Q: The target is the hydrogenase maturation factor HypA from Eubacteriales.

Target sequence: MHELGLVCQVVKTVDEVMAENNLTELDEIVLQVGEMSDVVPKFLEEAWQATAPTTEYPDAKMTVEVMPALAKCLDCGYEGHVKTFVPDCPICSSGNLKIVSGKQFDIKEIVAK

Starting nanobody, numbered sequentially like the target: QVQLQESGGGLVQAGGSLRLSCAVSGSIDEIYRLDWYRQAPGKQRELVASLNKKGKPTYADSVKGRFTITRDNAKNTVYLQMNSLKPEDTAVYYCHAIEVKEKGEVVIKLYWGQGTQVTVSS

Co-folded model of the target and the binder:
């Protein structure tokens, strides 16, 4: 399951950040996940529930912020939301788009003590 | 709040040089670590250079001796000097920052820039 592997990578990054800052208690991880990614937030949350007990942070909460699919049409200048799958410009049907949001998988924030 | 904006990318001939800039909004003194990452088409994003809070740089093996990360506190800007560029260095380059704040609890925030394209032609 791709989501389980992603959670493991998140935990590795969190471990490094916690150690670098001499922190021992993790309260929350906030992720930004783009709606154009192949990541399903529900499966990610399930992967976290399966993984958390195996970490040093069994009670930590994982919060997923879904980031919208946003693009700029390079042909007509539309800026805004686009379809998450095979996007084209909703105004002129052009495929000439610059994707500005929707592909993220990033840690936004860690709350600890 | 920290925001990161890259500039200085472009097209350059192999063997040439570019300097990337990352303007950091907010106080750079709140930044624990500053990084440059890159992502070539079809590849995973990889760490290129890092500058810790004491100003110690580290580099990926593929760029050691060619790239230099520096910080200008007066301008709130971090730089990546890229020399002896190769076609393999072609990628989107991202500025990345880790901010640490203490307000009773510790909040660690991670920030990404939007990226700047570097294309090295042979």
């Amino acid at each position: 399951m791709h989501e389980l592997g992603l959670v493991c990578q998140v935990v590795k990054t969190v471990d490094e950040v916690m150690a670098e800052n001499n922190l021992t208690e993790l309260d929350e991880i906030v992720l930004q996940v783009g709606e154009m990614s192949d990541v399903v937030p529900k499966f990610l949350e399930e992967a976290w529930q399966a993984t958390a007990p195996t970490t040093e942070y069994p009670d930590a909460k994982m919060t997923v912020e879904v980031m919208p699919a946003l693009a700029k049409c390079l042909d007509c200048g539309y800026e805004g939301h686009v379809k998450t799958f095979v996007p084209d410009c909703p105004i002129c049907s052009s495929g000439n788009l610059k994707i500005v949001s929707g592909k993220q998988f990033d840690i936004k924030e860690i709350v600890a003590k | 709040q920290v925001q990161l904006q890259e500039s200085g990318g472009g097209l350059v001939q192999a063997g040439g040089s570019l300097r990337l800039s990352c303007a950091v909004s907010g106080s750079i003194d709140e930044i624990y670590r500053l990084d440059w990452y890159r992502q070539a088409p079809g590849k995973q994003r990889e760490l290129v250079a890092s500058l810790n809070k004491k100003g110690k740089p580290t580099y990926a093996d593929s760029v050691k001796g060619r790239f230099t990360i520096t910080r200008d506190n007066a301008k709130n800007t971090v730089y990546l000097q890229m020399n002896s560029l190769k076609p393999e260095d072609t990628a989107v380059y991202y500025c990345h920052a880790i901010e640490v704040k203490e307000k009773g609890e510790v909040v660690i925030k991670l920030y990404w820039g939007q990226g700047t394209q570097v294309t090295v032609s042979s």

A: Every structure and every effect on binding described here is computed, not measured.

Q: Tell me whether Y32F, in the nanobody's CDR1, leaves it binding better or worse than the reference, meaning the best design so far.

A: Neither; predicted binding is about equal. Without its hydroxyl, the ring gives up a hydrogen bond to the backbone of target E20 and rests against target E20 and N21. That bond appears dispensable.

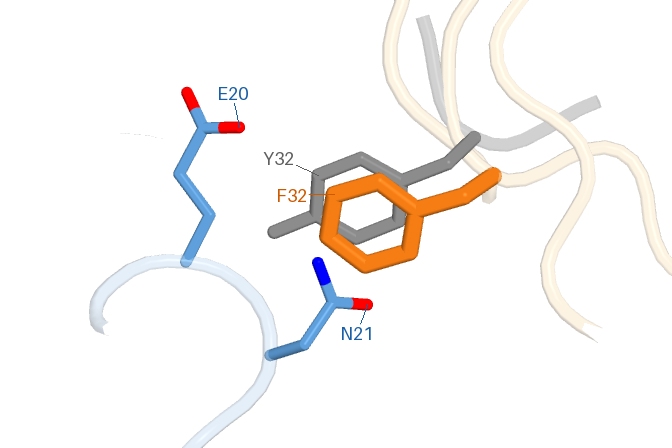
Y32F beside target E20 and N21, with the old side chain gray, the new one orange and target residues blue. In every panel, a dashed line is a polar contact in that particular model; the text counts only contacts that most of the models share.

Q: Describe how the I108E variant, changed in CDR3, binds compared with the reference.

A: It is predicted to bind far more weakly. The isoleucine touches target V17 and L23, while its backbone hydrogen-bonds to that of target I110. Glutamate yields no reliable pose, probably because a charge is costly to bury among these hydrophobic residues.

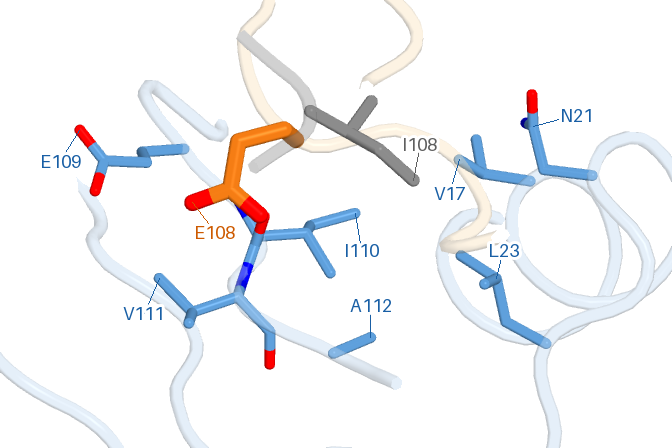
I108E laid onto the earlier design's pose, near target V17, L23 and I110.

Q: Is the version with both Y32L and I108T a better binder?

A: No, it is predicted to be far poorer, and the model cannot place it with confidence. Leucine cannot make the side-chain hydrogen bond to target E20, and threonine offers target V17 and L23 less hydrophobic surface. This trial cannot separate the two effects.

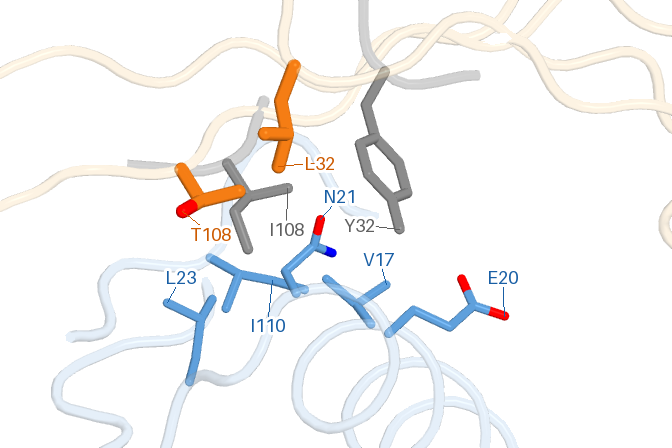
Y32L and I108T with target V17, E20, N21 and L23.

Q: Does V107D, in CDR3, leave binding better or worse?

A: Neither; it looks about equal in the prediction. Valine lies against target E109 and V111. Aspartate loses the V111 contact and brings its negative charge close to E109, yet is tolerated, perhaps because water can reach this position.

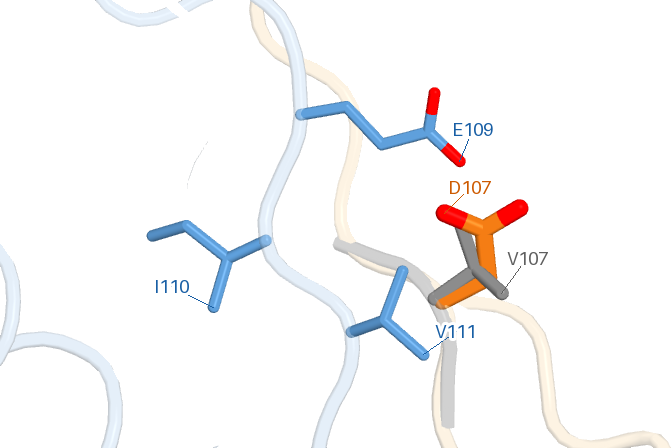
V107D beside target E109 and V111.

Q: How does the CDR3 variant L110E compare with the reference?

A: Its predicted binding is far weaker. The leucine sits against target I107 and I110, with a backbone hydrogen bond to target K108. With glutamate no dependable pose emerges, suggesting that those isoleucines need a largely nonpolar partner.

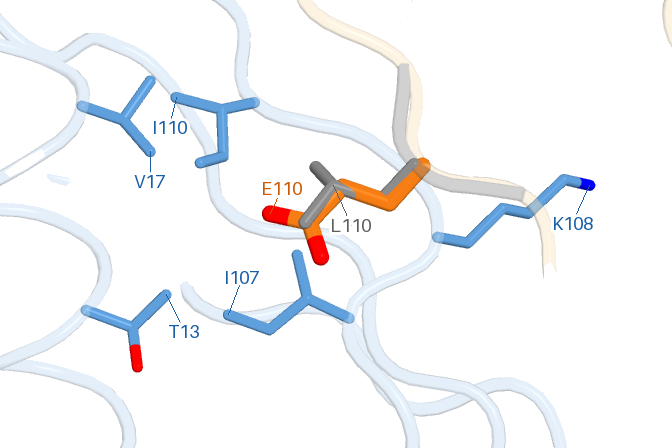
L110E near target I107, K108 and I110.

Q: Is the V106I version, also changed in CDR3, a better binder?

A: No, it is predicted to be poorer. Both residues touch target L23 and form a backbone hydrogen bond with target A112, so the contacts don't explain the drop. The extra carbon may fit awkwardly.

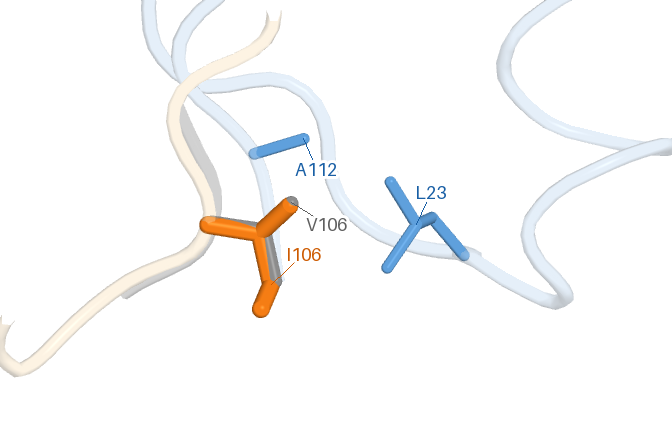
V106I beside target L23 and A112.

Q: Do V106T and K109S together leave binding better or worse?

A: Better, by prediction, and this becomes the reference. Threonine, close to valine in size, keeps the contacts with target L23 and A112. Binder K109 lies along target E109, whereas serine only grazes target K108 and E109. Binder I108 also loses touch with target L23. The contacts offer no clear reason for the gain, and neither replacement can take sole credit.

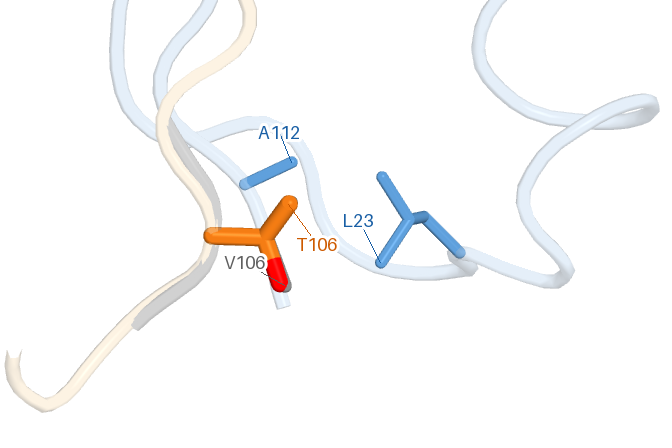
V106T, from the double replacement, beside target L23 and A112.

Q: Describe how T106I binds compared with this new reference.

A: It is expected to bind more weakly. The contacts with target L23 and A112 again stay the same. Isoleucine now trails both valine and threonine, which hints at a size limit.

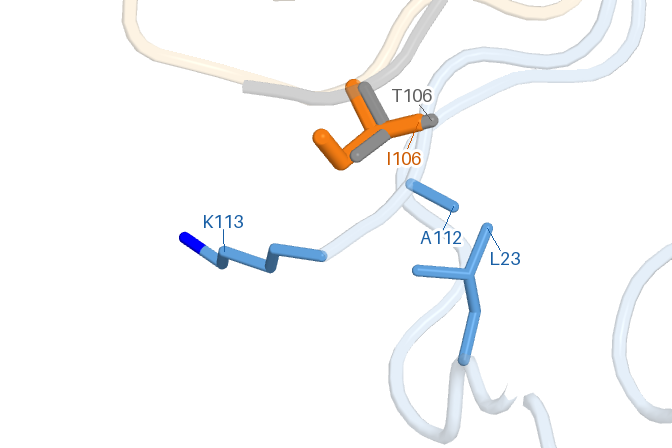
T106I near target L23, A112 and K113.

Q: Is the L110Y version a better binder?

A: Yes, it is the better binder in the prediction, and it is carried forward. In the reference, the leucine side chain touches only target I107. Tyrosine reaches target I107, K108 and I110 and keeps the backbone bond to K108. Its broad ring plausibly covers the patch more fully. The gain comes even though binder Y32 loses its hydrogen bond, and binder R33 its salt bridge, to target E20.

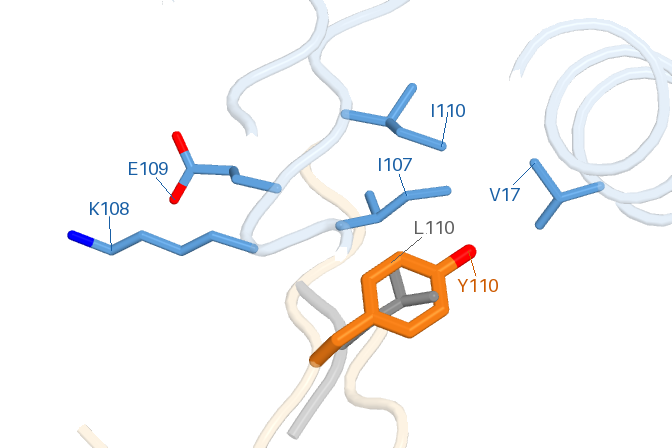
L110Y with target I107, K108 and I110.

Q: Tell me whether Y110K leaves binding better or worse.

A: Far worse, as modelled. Lysine keeps the backbone bond and the contact with target I107, but no longer lies against target K108 and I110. Elsewhere, binder I108 gains a contact with target N21 and binder S109 a hydrogen bond to target E109, without making up the loss. A slender, charged chain seems a poor substitute for the ring.

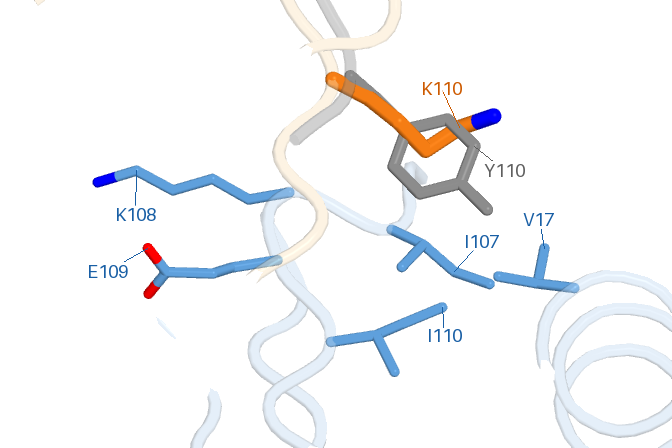
Y110K with target I107, K108 and I110.

Q: How does the V107R variant bind beside the reference?

A: It is predicted to bind about as well, so valine stays. Arginine still touches target V111 and turns the contact with target E109 into a salt bridge, while binder Y32 settles against target E20. With neither charge making much difference at 107, the position is probably exposed, where water weakens such pairings.

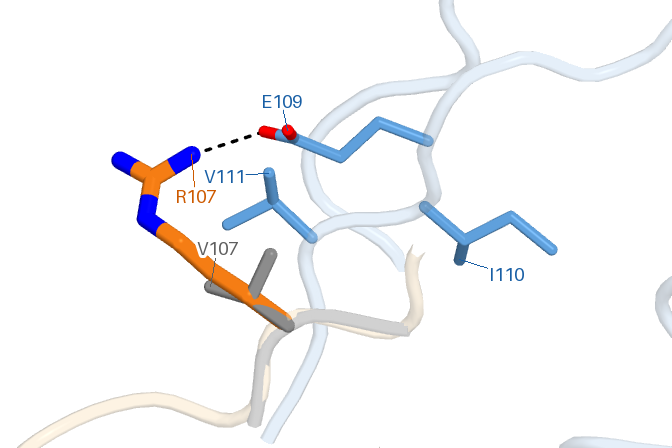
V107R beside target E109 and V111.

Q: Is the version with I108T alone a better binder?

A: No, it is computed to be poorer. Threonine keeps the backbone bond to target I110 but loses isoleucine's contact with target V17, and a new contact between binder E105 and target K113 does not compensate. The smaller, more polar side chain likely leaves the hydrophobic site underfilled.

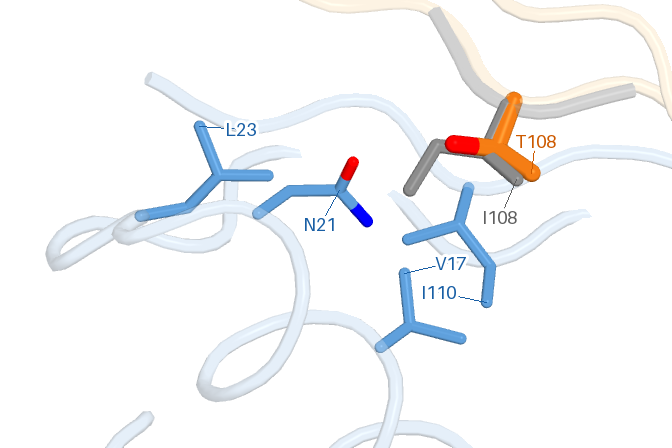
I108T near target V17, L23 and I110.

Q: Does I108W leave binding better or worse?

A: Far worse, in the prediction. Isoleucine's side chain touches target V17, whereas tryptophan reaches target V17, N21, L23 and I110, with the backbone bond intact. More contact need not mean a better fit: the large ring may crowd the space between the target's helix and strand.

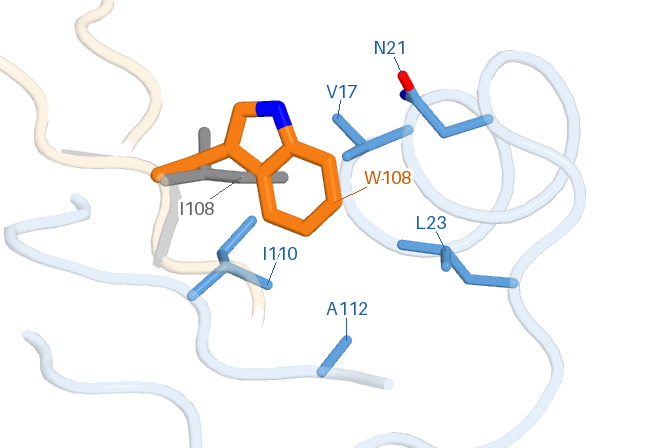
I108W among target V17, N21, L23 and I110.

Q: Describe how the Y32E variant binds compared with the reference.

A: It is predicted to bind more tightly and becomes the reference. By now the tyrosine only brushes target E20 and N21, and glutamate has no lasting contact with the target. Binder S109 gains a hydrogen bond to target E109, while binder I108 loses its contact with target V17. Any benefit seems indirect, perhaps a small shift in how the nanobody sits.

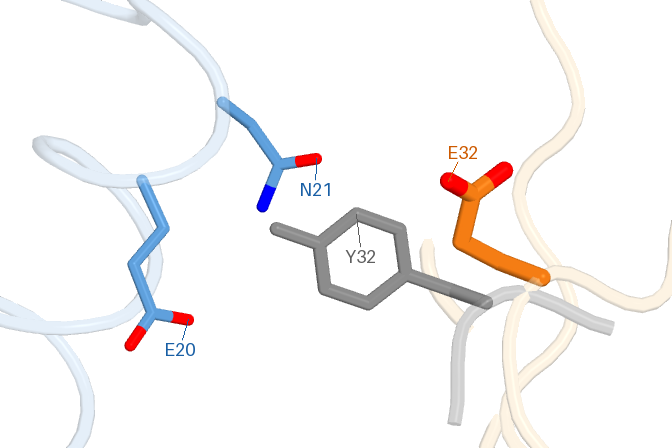
Y32E near target E20 and N21.

Q: Is the I108S version a better binder?

A: No, it is expected to be far poorer. Both residues show only the backbone bond to target I110, so the contacts don't account for this. Isoleucine may still shield the nearby hydrophobic surface, and its branched side chain favors a strand conformation more than serine does.

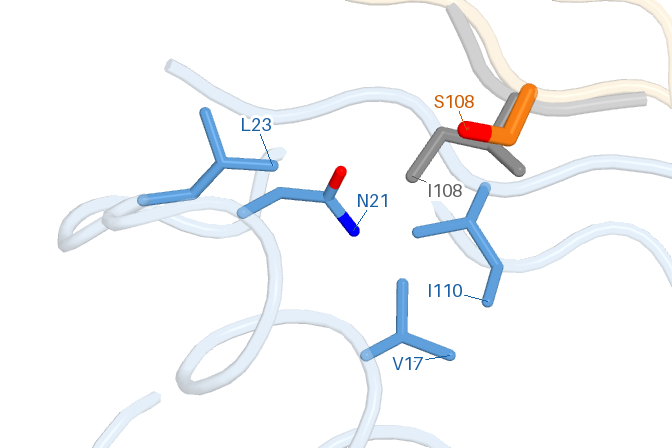
I108S near target V17, L23 and I110.

Q: On the current reference, does V107R leave binding better or worse?

A: Neither; predicted binding is again about equal. Arginine preserves valine's contacts with target E109 and V111 and adds a salt bridge to E109, with no clear benefit.

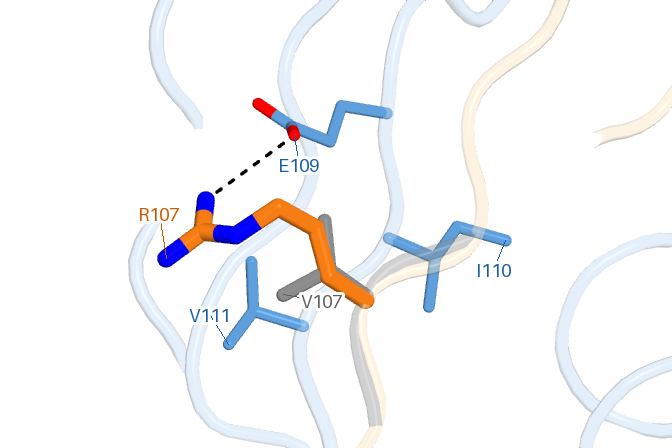
V107R beside target E109 and V111 in the design carrying Y32E.

Q: How does a variant with both E105Y and V107R in CDR3 compare?

A: It is modelled as binding much like the reference, so neither is kept. Binder E105 touches target V111 and sits near the negative charge of target D27. Tyrosine removes that pairing of like charges and spreads over target D27, V111, A112 and K113, while arginine again bridges to target E109. These extra contacts appear to add little.

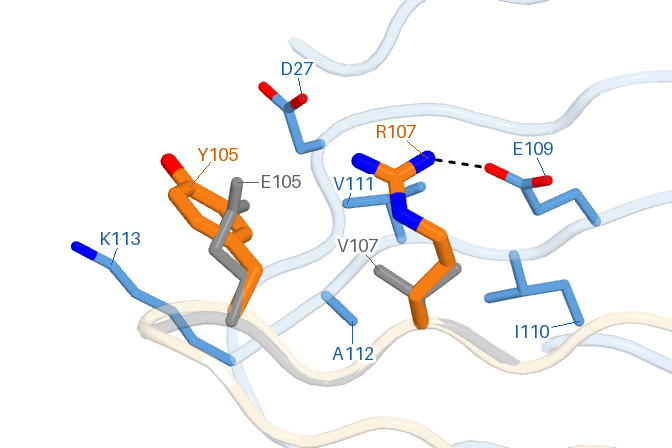
E105Y and V107R with target D27, E109, V111, A112 and K113.

Q: Is the Y110H version a better binder?

A: No, it is predicted to be far poorer. Tyrosine covers target I107 and I110 and makes the backbone bond to target K108, while histidine gives no trustworthy pose. A ring alone seems insufficient, as histidine's is smaller and more polar.

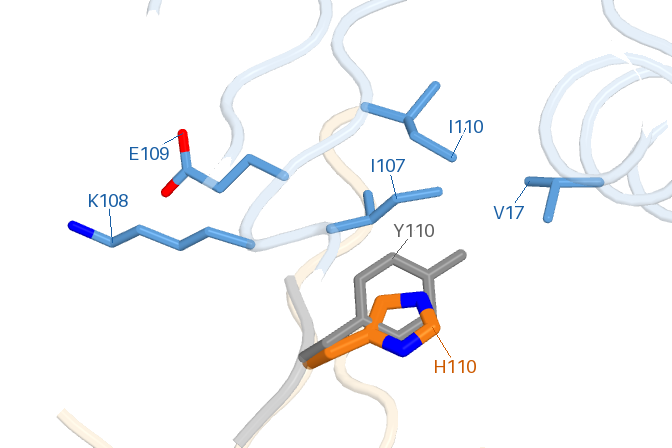
Y110H near target I107, K108 and I110.

Q: Which design is best overall?

A: The one carrying Y32E, V106T, K109S and L110Y. It is predicted to bind far better than the starting nanobody, with a confidently modelled interface.

Final sequence: QVQLQESGGGLVQAGGSLRLSCAVSGSIDEIERLDWYRQAPGKQRELVASLNKKGKPTYADSVKGRFTITRDNAKNTVYLQMNSLKPEDTAVYYCHAIEVKEKGETVISYYWGQGTQVTVSS

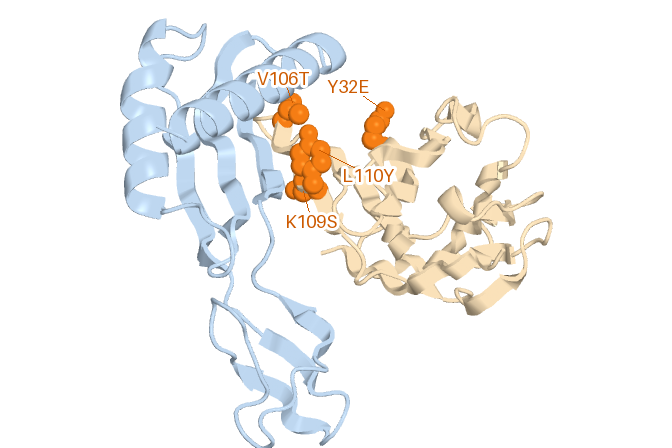
The final complex, with the target pale blue, the binder pale orange and the side chains that differ from the start as orange spheres.

Q: What does this target want from a binder?

A: The predictions favor a CDR3 that runs along the target's strand, with binder 106, 108 and 110 making backbone hydrogen bonds to target A112, I110 and K108 respectively. Framework R45 adds a salt bridge to target D106, though no trial tests its worth.

The side chains at those three CDR3 positions appear to carry the interface. At 106, against target L23, the predictions favor compact threonine or valine over isoleucine. At 108 they favor isoleucine, and argue against charged, small polar or very bulky residues. At 110, over target I107 and I110, tyrosine does best and leucine serves, while glutamate, lysine and histidine are to be avoided.

Serine at binder 109 can hydrogen-bond to target E109, but its benefit is seen only together with V106T. Position 107 accepts either charge, and extra contacts there and at 105 bring no clear predicted gain. At 32 glutamate is favored despite making no steady contact, and CDR1's bonds to target E20 appear expendable.